The target is YbeY, an endoribonuclease from Pseudomonadota. Its site spans several strands, their neighbouring loops and adjoining helices, offering both hydrophobic and charged side chains to a 64-residue helical minibinder.

Target sequence: MSEIHIQRAVPAAGIPTAASLRGWAEAARGRKKGEITIRIVAAAESQALNRDFRGKDKPTNVLSFPMGEPGYLGDIVICAPVVAAEAVEQGKAARAHWAHMVVHGVLHLLGHDHIQDDEAEKMEALERKLLARLGFPDPY

Starting binder: MTEEEKEFLQNILAILQFIIAFLMILHMKGKIGLVFKNKKEYREAMRELIKIDEEVQEILEKNE

This is the structural model for those sequences.
């Protein structure tokens, strides 16, 4: 099995275990091959990456960087304070929101897209299905 | 663990976190060739750095 690396660059409090994060990413990756790195960061690093790679000077919940190389699908960067704030604002269990962020990020590495309406509907349907299998409610 | 030893490990962790972040950015920009001969060597180095990062974090967590 291709490894999923969890790299936490923030304190552990309020963040799911590496085993949970890995399990959710494995479920979303399914039968696809390739390593994934999930890096968990604070707002400043998220903002810098979002600015430098997406042209938006603010932190964001998830950034996915597909690498397109044999054996390596890419990197996912999750901003812990944004995910925590969103869960509170949206009335979601923190664990459920984290699972959604991991699944969402992995599907982007696999080439799924939210830009066009029909692609967004397919991606969201797959997210609901995967999260339901993992025991989480519909995030939409 | 003494406070001096804890501070030393915290400094090592900070340096390690910076190196990992820097190498990931080089990879995202397609510039790992500045440091590595190929992508395989990059991936092997990153696996070892992340493993060491986890070990240092575990030591620090045991002493909280």
């Amino acid at each position: 099995m291709s490894e999923i690396h969890i790299q936490r660059a923030v304190p552990a409090a309020g963040i799911p275990t590496a085993a949970s994060l890995r399990g959710w990413a494995e479920a979303a990756r399914g039968r696809k091959k390739g390593e994934i790195t999930i890096r968990i960061v604070a707002a400043a690093e998220s903002q810098a990456l979002n600015r430098d790679f997406r042209g938006k000077d603010k932190p964001t919940n998830v950034l996915s960087f597909p690498m397109g190389e044999p054996g390596y699908l890419g990197d996912i960067v999750i901003c812990a304070p944004v995910v925590a704030a969103e869960a509170v604002e949206q009335g979601k269990a923190a664990r459920a929101h984290w699972a959604h962020m991991v699944v969402h990020g992995v599907l982007h590495l696999l080439g799924h897209d939210h830009i066009q309406d029909d692609e967004a509907e397919k991606m969201e349907a797959l997210e609901r299905k995967l999260l339901a299998r993992l025991g989480f409610p519909d995030p939409y | 663990m003494t406070e001096e030893e804890k501070e030393f490990l915290q400094n090592i962790l900070a340096i390690l976190q910076f190196i990992i972040a820097f190498l990931m950015i080089l990879h995202m920009k397609g510039k790992i060739g500045l440091v590595f001969k190929n992508k395989k060597e990059y991936r092997e180095a990153m696996r070892e750095l992340i493993k060491i990062d986890e070990e240092v974090q575990e030591i620090l967590e045991k002493n909280e």

Every structure and binding outcome here comes from prediction, with nothing measured. Each mutant carries replacements in the binder and is compared with the running best, initially the starting design.

Problem: Binder Glu61, in helix 3, forms a salt bridge with target Arg8. What follows from changing Glu61 to Asp?

Solution: The mutant ranks worse. The bridge survives and binder Gln57 gains packing against Arg8, so the contacts do not explain the decline.

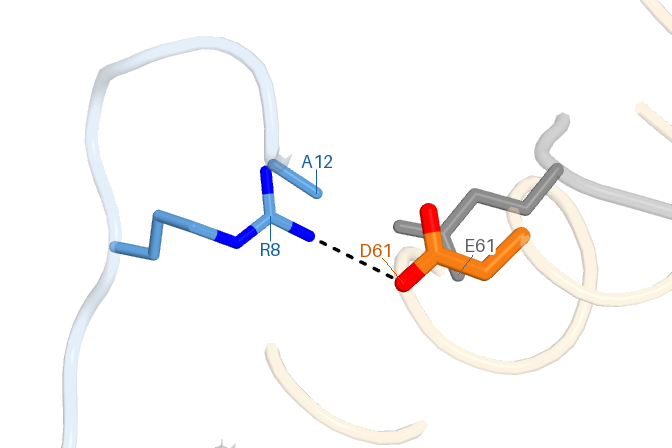
Glu61 to Asp near target Arg8 and Ala12, with the old side chain gray, the new one orange and target residues blue. Dashes in these pictures mark polar contacts in a single prediction; some don't hold up in repeat predictions, and the text doesn't count them.

Problem: In helix 1, Ile20 packs against target Gln7 and Ala21 grazes target Arg39 and Glu45; in helix 3, Glu54 brushes target Ile6. How do Ile20 to Phe, Ala21 to Lys and Glu54 to Leu fare together?

Solution: They underperform badly in silico, leaving no reliable placement for the binder. The larger side chains at 20 and 21 may crowd the interface, but no replacement can be singled out.

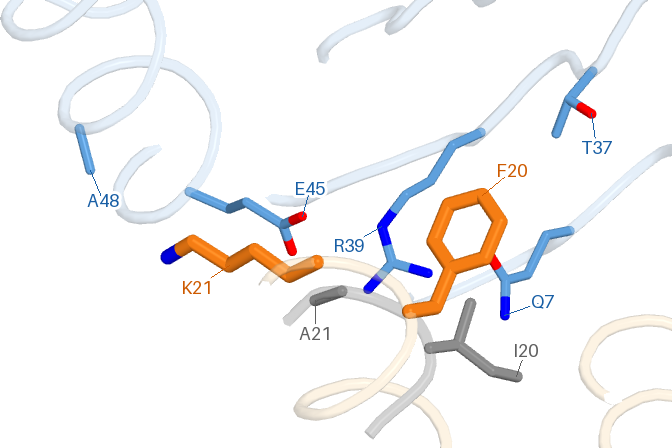
Ile20 to Phe and Ala21 to Lys, with target Gln7, Arg39 and Glu45.

Problem: Binder Glu7, in helix 1, has no lasting contact with the target. Does Glu7 to Lys matter?

Solution: The mutant is predicted to bind more weakly. Lysine makes no steady contact either, so any effect is presumably indirect, perhaps through overall charge.

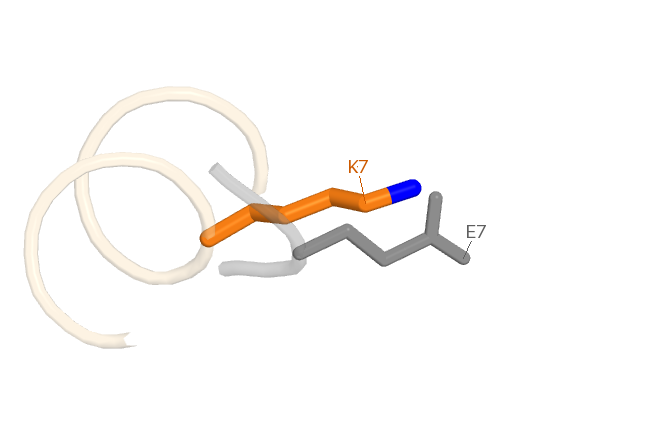
Glu7 to Lys, with no target residue close enough to draw.

Problem: Along helix 1, Gln17 hydrogen-bonds to target Gln7 and the Arg8 backbone and touches Ala9. Ala21 grazes target Arg39 and Glu45, while His27 lies against target Met67 and Tyr72 and hydrogen-bonds to Glu69. What comes of Gln17 to Asn, Ala21 to Gly and His27 to Arg?

Solution: This mutant scores above the start, and all three replacements enter the running best. Asn17 keeps target Gln7 and Ala9, loses the Arg8 bond and gains a backbone hydrogen bond to Arg39, which Gly21 only skims. Arg27 keeps target Met67 but trades Glu69 and Tyr72 for a salt bridge with Asp75 and hydrogen bonds to the Phe65 and Pro66 backbone. Arginine's reach and charge plausibly help, though its share is not isolated.

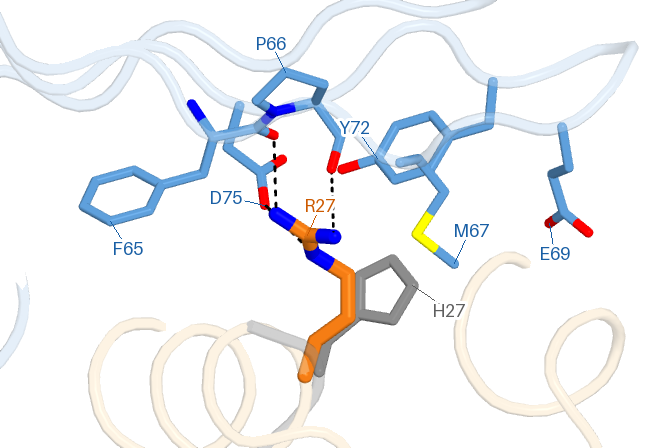
His27 to Arg among target Phe65, Pro66, Met67, Glu69, Tyr72 and Asp75.

Problem: Ile50, in helix 3, rests on target strand residues His5 and Gln7. What does Ile50 to Arg do?

Solution: It ranks far worse. Arginine keeps target His5, hydrogen-bonds to Thr37 and pairs with Asp75, but leaves Gln7. Burying a charge here probably costs more than the new bonds repay.

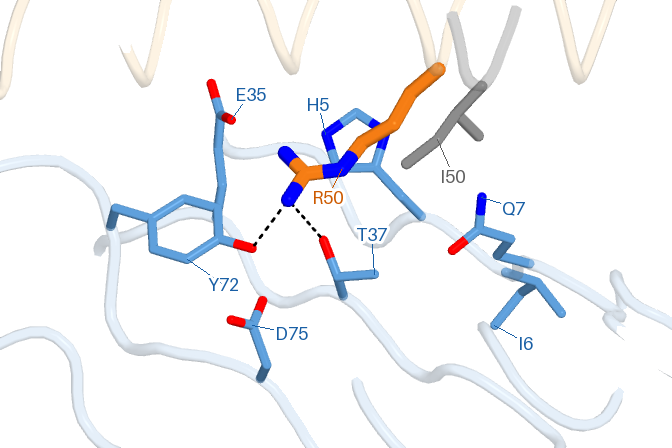
Ile50 to Arg near target His5, Gln7, Thr37 and Asp75.

Problem: Binder Glu54 lies just within reach of target Ile6 and Arg22. How does Glu54 to Ser compare?

Solution: The ranking is essentially unchanged, and the running best stands. Serine only brushes Ile6, suggesting that little depends on this position.

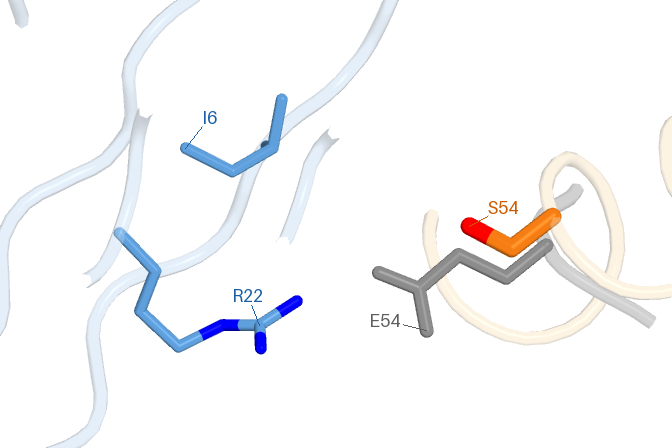
Glu54 to Ser beside target Ile6 and Arg22.

Problem: Met28, in helix 1, sits against target Phe53 and Phe65. What happens with Met28 to Glu?

Solution: Predicted binding is much weaker. Glutamate touches the same rings, while binder Arg27 loses its bond to the target Pro66 backbone. Aromatic faces are likely a poor substitute for the water a carboxylate gives up.

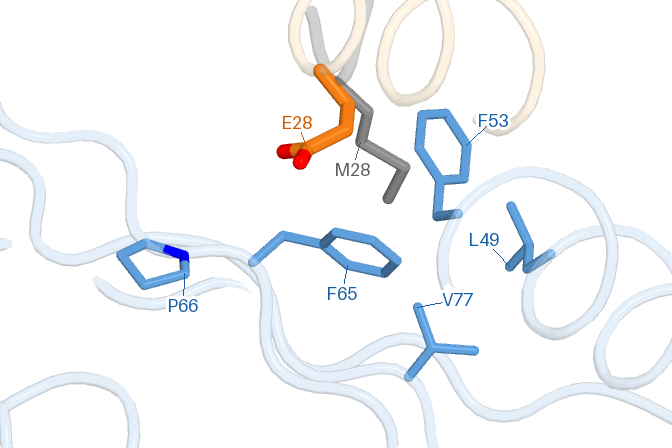
Met28 to Glu against target Phe53 and Phe65.

Problem: Gln57, in helix 3, hydrogen-bonds to target Arg8. What is the effect of Gln57 to Ile?

Solution: The mutant scores level with the running best and is not kept. Isoleucine hardly reaches Arg8, but binder Asp53 gains a hydrogen bond to target Gln7, possibly compensating.

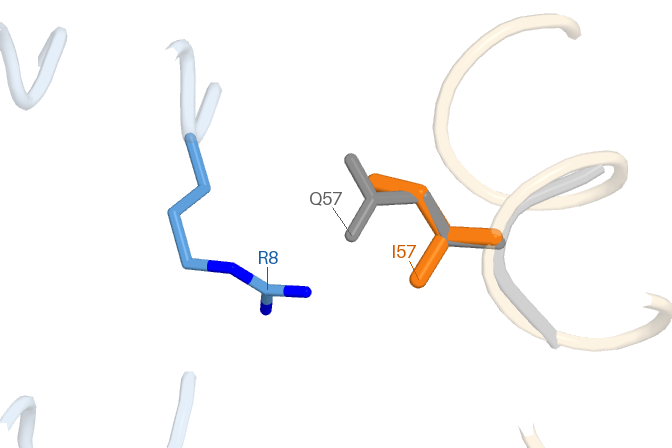
Gln57 to Ile beside target Arg8.

Problem: Binder Gly21 skims target Arg39. In helix 3, Tyr42 grazes target Tyr72 and Asp75, and Arg47 forms a salt bridge with target Glu35. Where do Gly21 to Pro, Tyr42 to Arg and Arg47 to His lead?

Solution: The mutant falls far below the running best, and its docking is uncertain. Proline may distort helix 1 and histidine would likely weaken the bridge, but these effects cannot be separated.

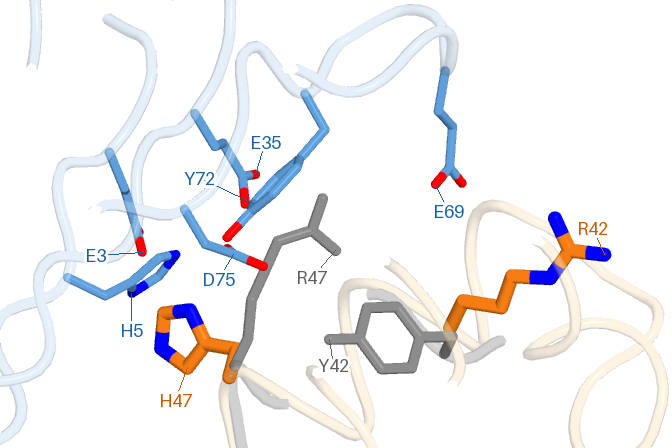
Arg47 to His and Tyr42 to Arg, with target Glu35, Tyr72 and Asp75.

Problem: Binder Ile50 still packs against target His5 and Gln7. What about Ile50 to Leu?

Solution: Leucine outperforms isoleucine in silico and joins the running best. It keeps both contacts and adds target Thr37, while binder Asp53 settles against target Gln7. Branching farther from the backbone seems to fit this strand surface better, without introducing arginine's charge.

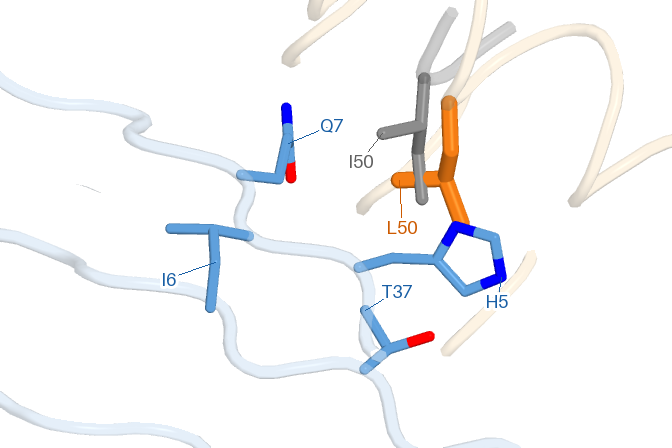
Ile50 to Leu over target His5, Gln7 and Thr37.

Problem: Binder Asn17 contacts target Gln7, Ala9 and Arg39, and binder Met28 meets target Phe53 and Phe65. Arg43, in helix 3, lies on target Gly71 and Tyr72, bonding to the Gly71 backbone. How do Asn17 to His, Met28 to Phe and Arg43 to Met perform?

Solution: The mutant ranks about the same, so none is retained. His17 exchanges the hydrogen bond to target Gln7 for one to the Arg8 backbone. Phe28 adds target Leu49 and Asp75, and Met43 swaps target Gly71 for Met67. Elsewhere, binder Met24 loses target Asp75 and binder Gln57 loses the Arg8 backbone. Gains and losses may cancel.

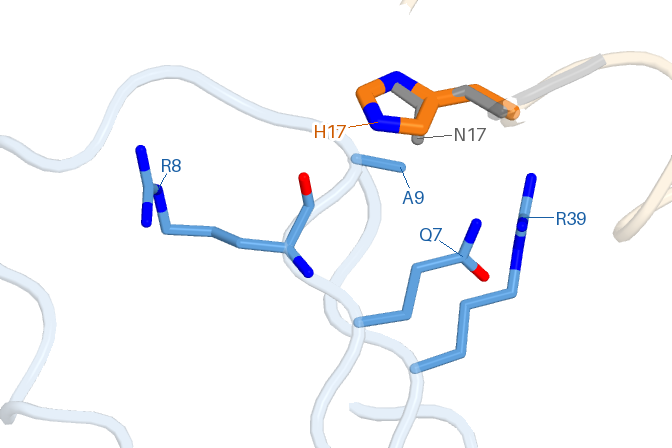
Asn17 to His near target Gln7, Arg8, Ala9 and Arg39.

Problem: Binder Arg27 engages target Phe65, Met67 and Asp75; Leu50 covers target His5, Gln7 and Thr37; and binder Asp53 leans on Gln7. What results from Arg27 to Gln, Leu50 to Met and Asp53 to Ser?

Solution: The mutant underperforms in silico. Gln27 retains only target Met67, Met50 loses target Thr37, and Ser53 scarcely meets target Gln7. Any of these losses could contribute.

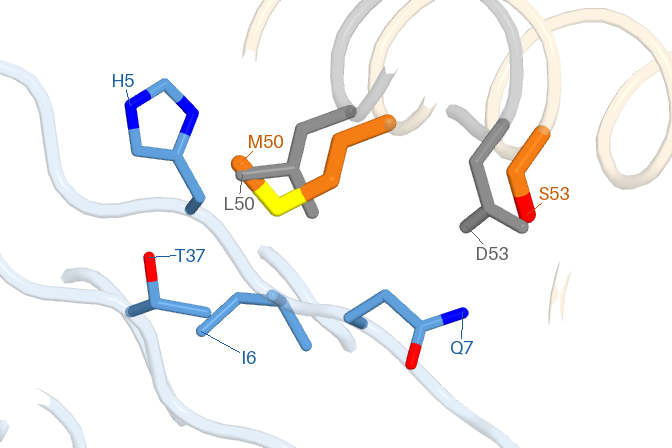
Leu50 to Met and Asp53 to Ser, with target His5, Gln7 and Thr37.

Problem: Binder Asn17 hydrogen-bonds to target Gln7, touches Ala9 and has a backbone bond with Arg39. How does the similarly shaped replacement Asn17 to Asp fare?

Solution: It scores below the running best. Those contacts persist, though binder Asp53 slips off target Gln7. A charge may be harder to accommodate here than a neutral amide.

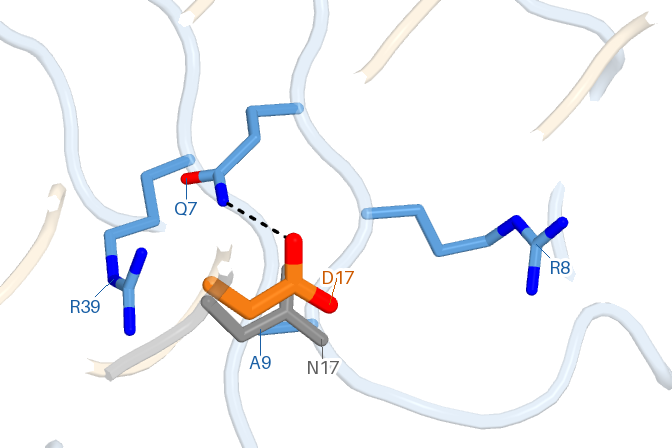
Asn17 to Asp near target Gln7, Ala9 and Arg39.

Problem: Binder Met28 rests on target Phe53 and Phe65, with Asp75 nearby. What does Met28 to Lys bring?

Solution: The mutant is predicted to bind far more weakly, although lysine keeps both rings and forms a salt bridge with Asp75. Together with the glutamate result, this suggests the patch disfavors either charge.

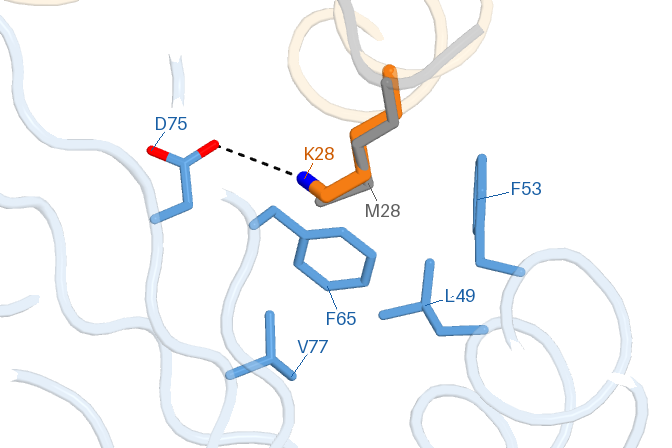
Met28 to Lys near target Phe53, Phe65 and Asp75.

Problem: Binder Asn17 meets target Gln7, Ala9 and Arg39; Met28 meets target Phe53 and Phe65; and Leu50 meets target His5, Gln7 and Thr37. What follows from Asn17 to Gln, Met28 to Lys and Leu50 to Phe?

Solution: The combination ranks far worse. Gln17 trades target Gln7 for the Arg8 backbone, Lys28 again pairs with target Asp75, and Phe50 keeps leucine's partners. Target Glu69 switches its salt bridge from binder Lys39 to Arg27. Lys28 alone gives a large drop, so the other replacements cannot be judged.

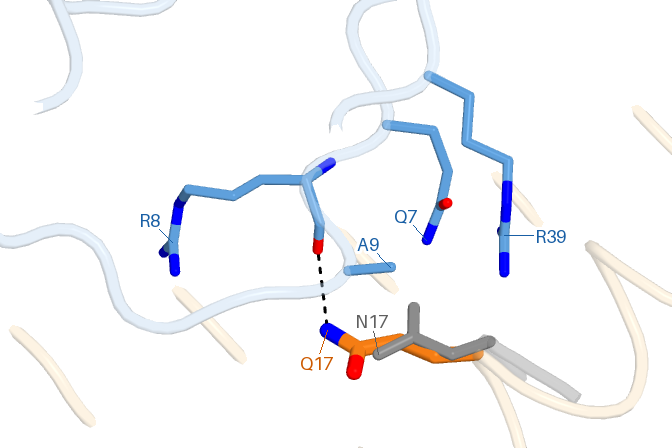
Asn17 to Gln beside target Gln7, Arg8, Ala9 and Arg39.

Problem: Lys29, in helix 1, lies against target Phe53. What does Lys29 to Arg change?

Solution: The mutant ties with the running best and is set aside. Arginine keeps Phe53 and adds a salt bridge with target Asp52, perhaps too exposed to water to contribute much.

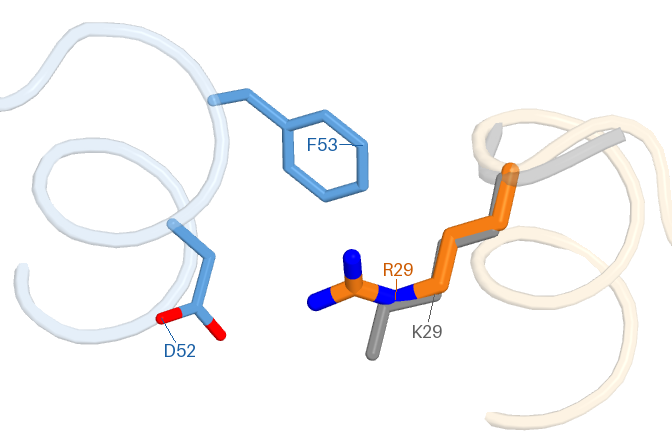
Lys29 to Arg beside target Asp52 and Phe53.

Problem: Binder Asn17 and Ile20 both contact target Gln7, while binder Tyr42 just reaches target Tyr72. How do Asn17 to Arg, Ile20 to Leu and Tyr42 to Trp compare?

Solution: They score far below the running best, and no dependable complex emerges. Arg17 might crowd target Arg8 and Arg39 with like charge, but the cause is unresolved.

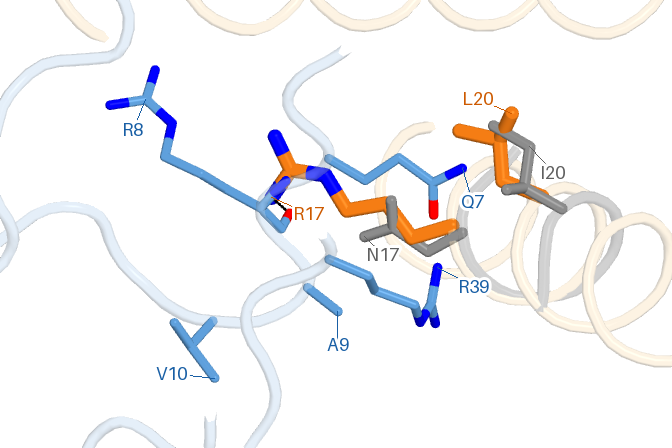
Asn17 to Arg and Ile20 to Leu, with target Gln7, Arg8 and Arg39.

Problem: Binder Asn17 sits by target Gln7, Ala9 and Arg39, and binder Lys29 by target Phe53. Lys39, in helix 3, touches target Met67 and pairs with Glu69. What comes of Asn17 to Trp, Lys29 to Trp and Lys39 to Trp?

Solution: The mutant underperforms by a wide margin in silico, with its position on the target uncertain. Bulky rings may obstruct docking, and Trp39 cannot form a salt bridge, though no single cause is established.

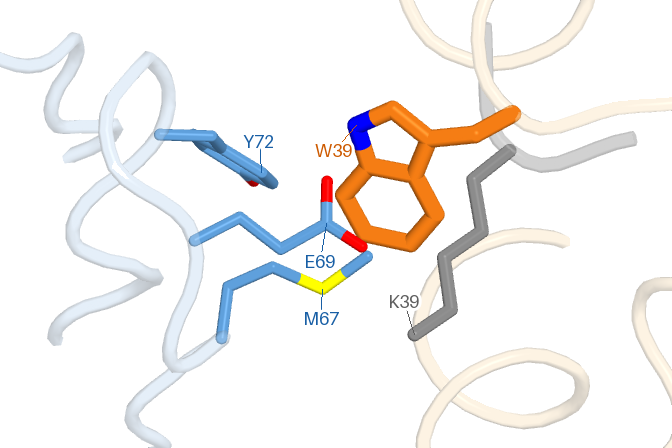
Lys39 to Trp, laid onto the earlier design's pose, near target Met67, Glu69 and Tyr72.

The overall best carries Gln17 to Asn, Ala21 to Gly, His27 to Arg and Ile50 to Leu. It ranks far better than the start, with a confidently predicted interface.

Final binder: MTEEEKEFLQNILAILNFIIGFLMILRMKGKIGLVFKNKKEYREAMRELLKIDEEVQEILEKNE

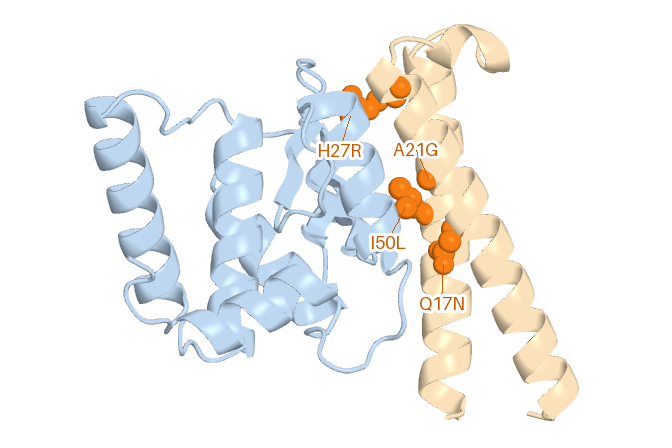
The final complex, with the target pale blue, the binder pale orange and side chains differing from the start as orange spheres.

The predictions favor uncharged, hydrophobic side chains at two binder positions: methionine at 28 against target Phe53 and Phe65, and leucine at 50 across target His5, Gln7 and Thr37. Binder Ile20, Met24 and Ile25 supply further packing. At 17, neutral asparagine is preferred to aspartate beside target Gln7.

Around this packing, the favored design matches charges: binder Arg27 with target Asp75, Lys39 with Glu69, Arg47 with Glu35, and Glu61, preferred to aspartate, with Arg8. Binder positions 29, 54 and 57 tolerate the replacements tried.

The predictions argue against charge at 28 and arginine at 50, even when a salt bridge forms. They also counsel caution with bulky residues or proline around 17 to 21, although that evidence comes only from combined replacements.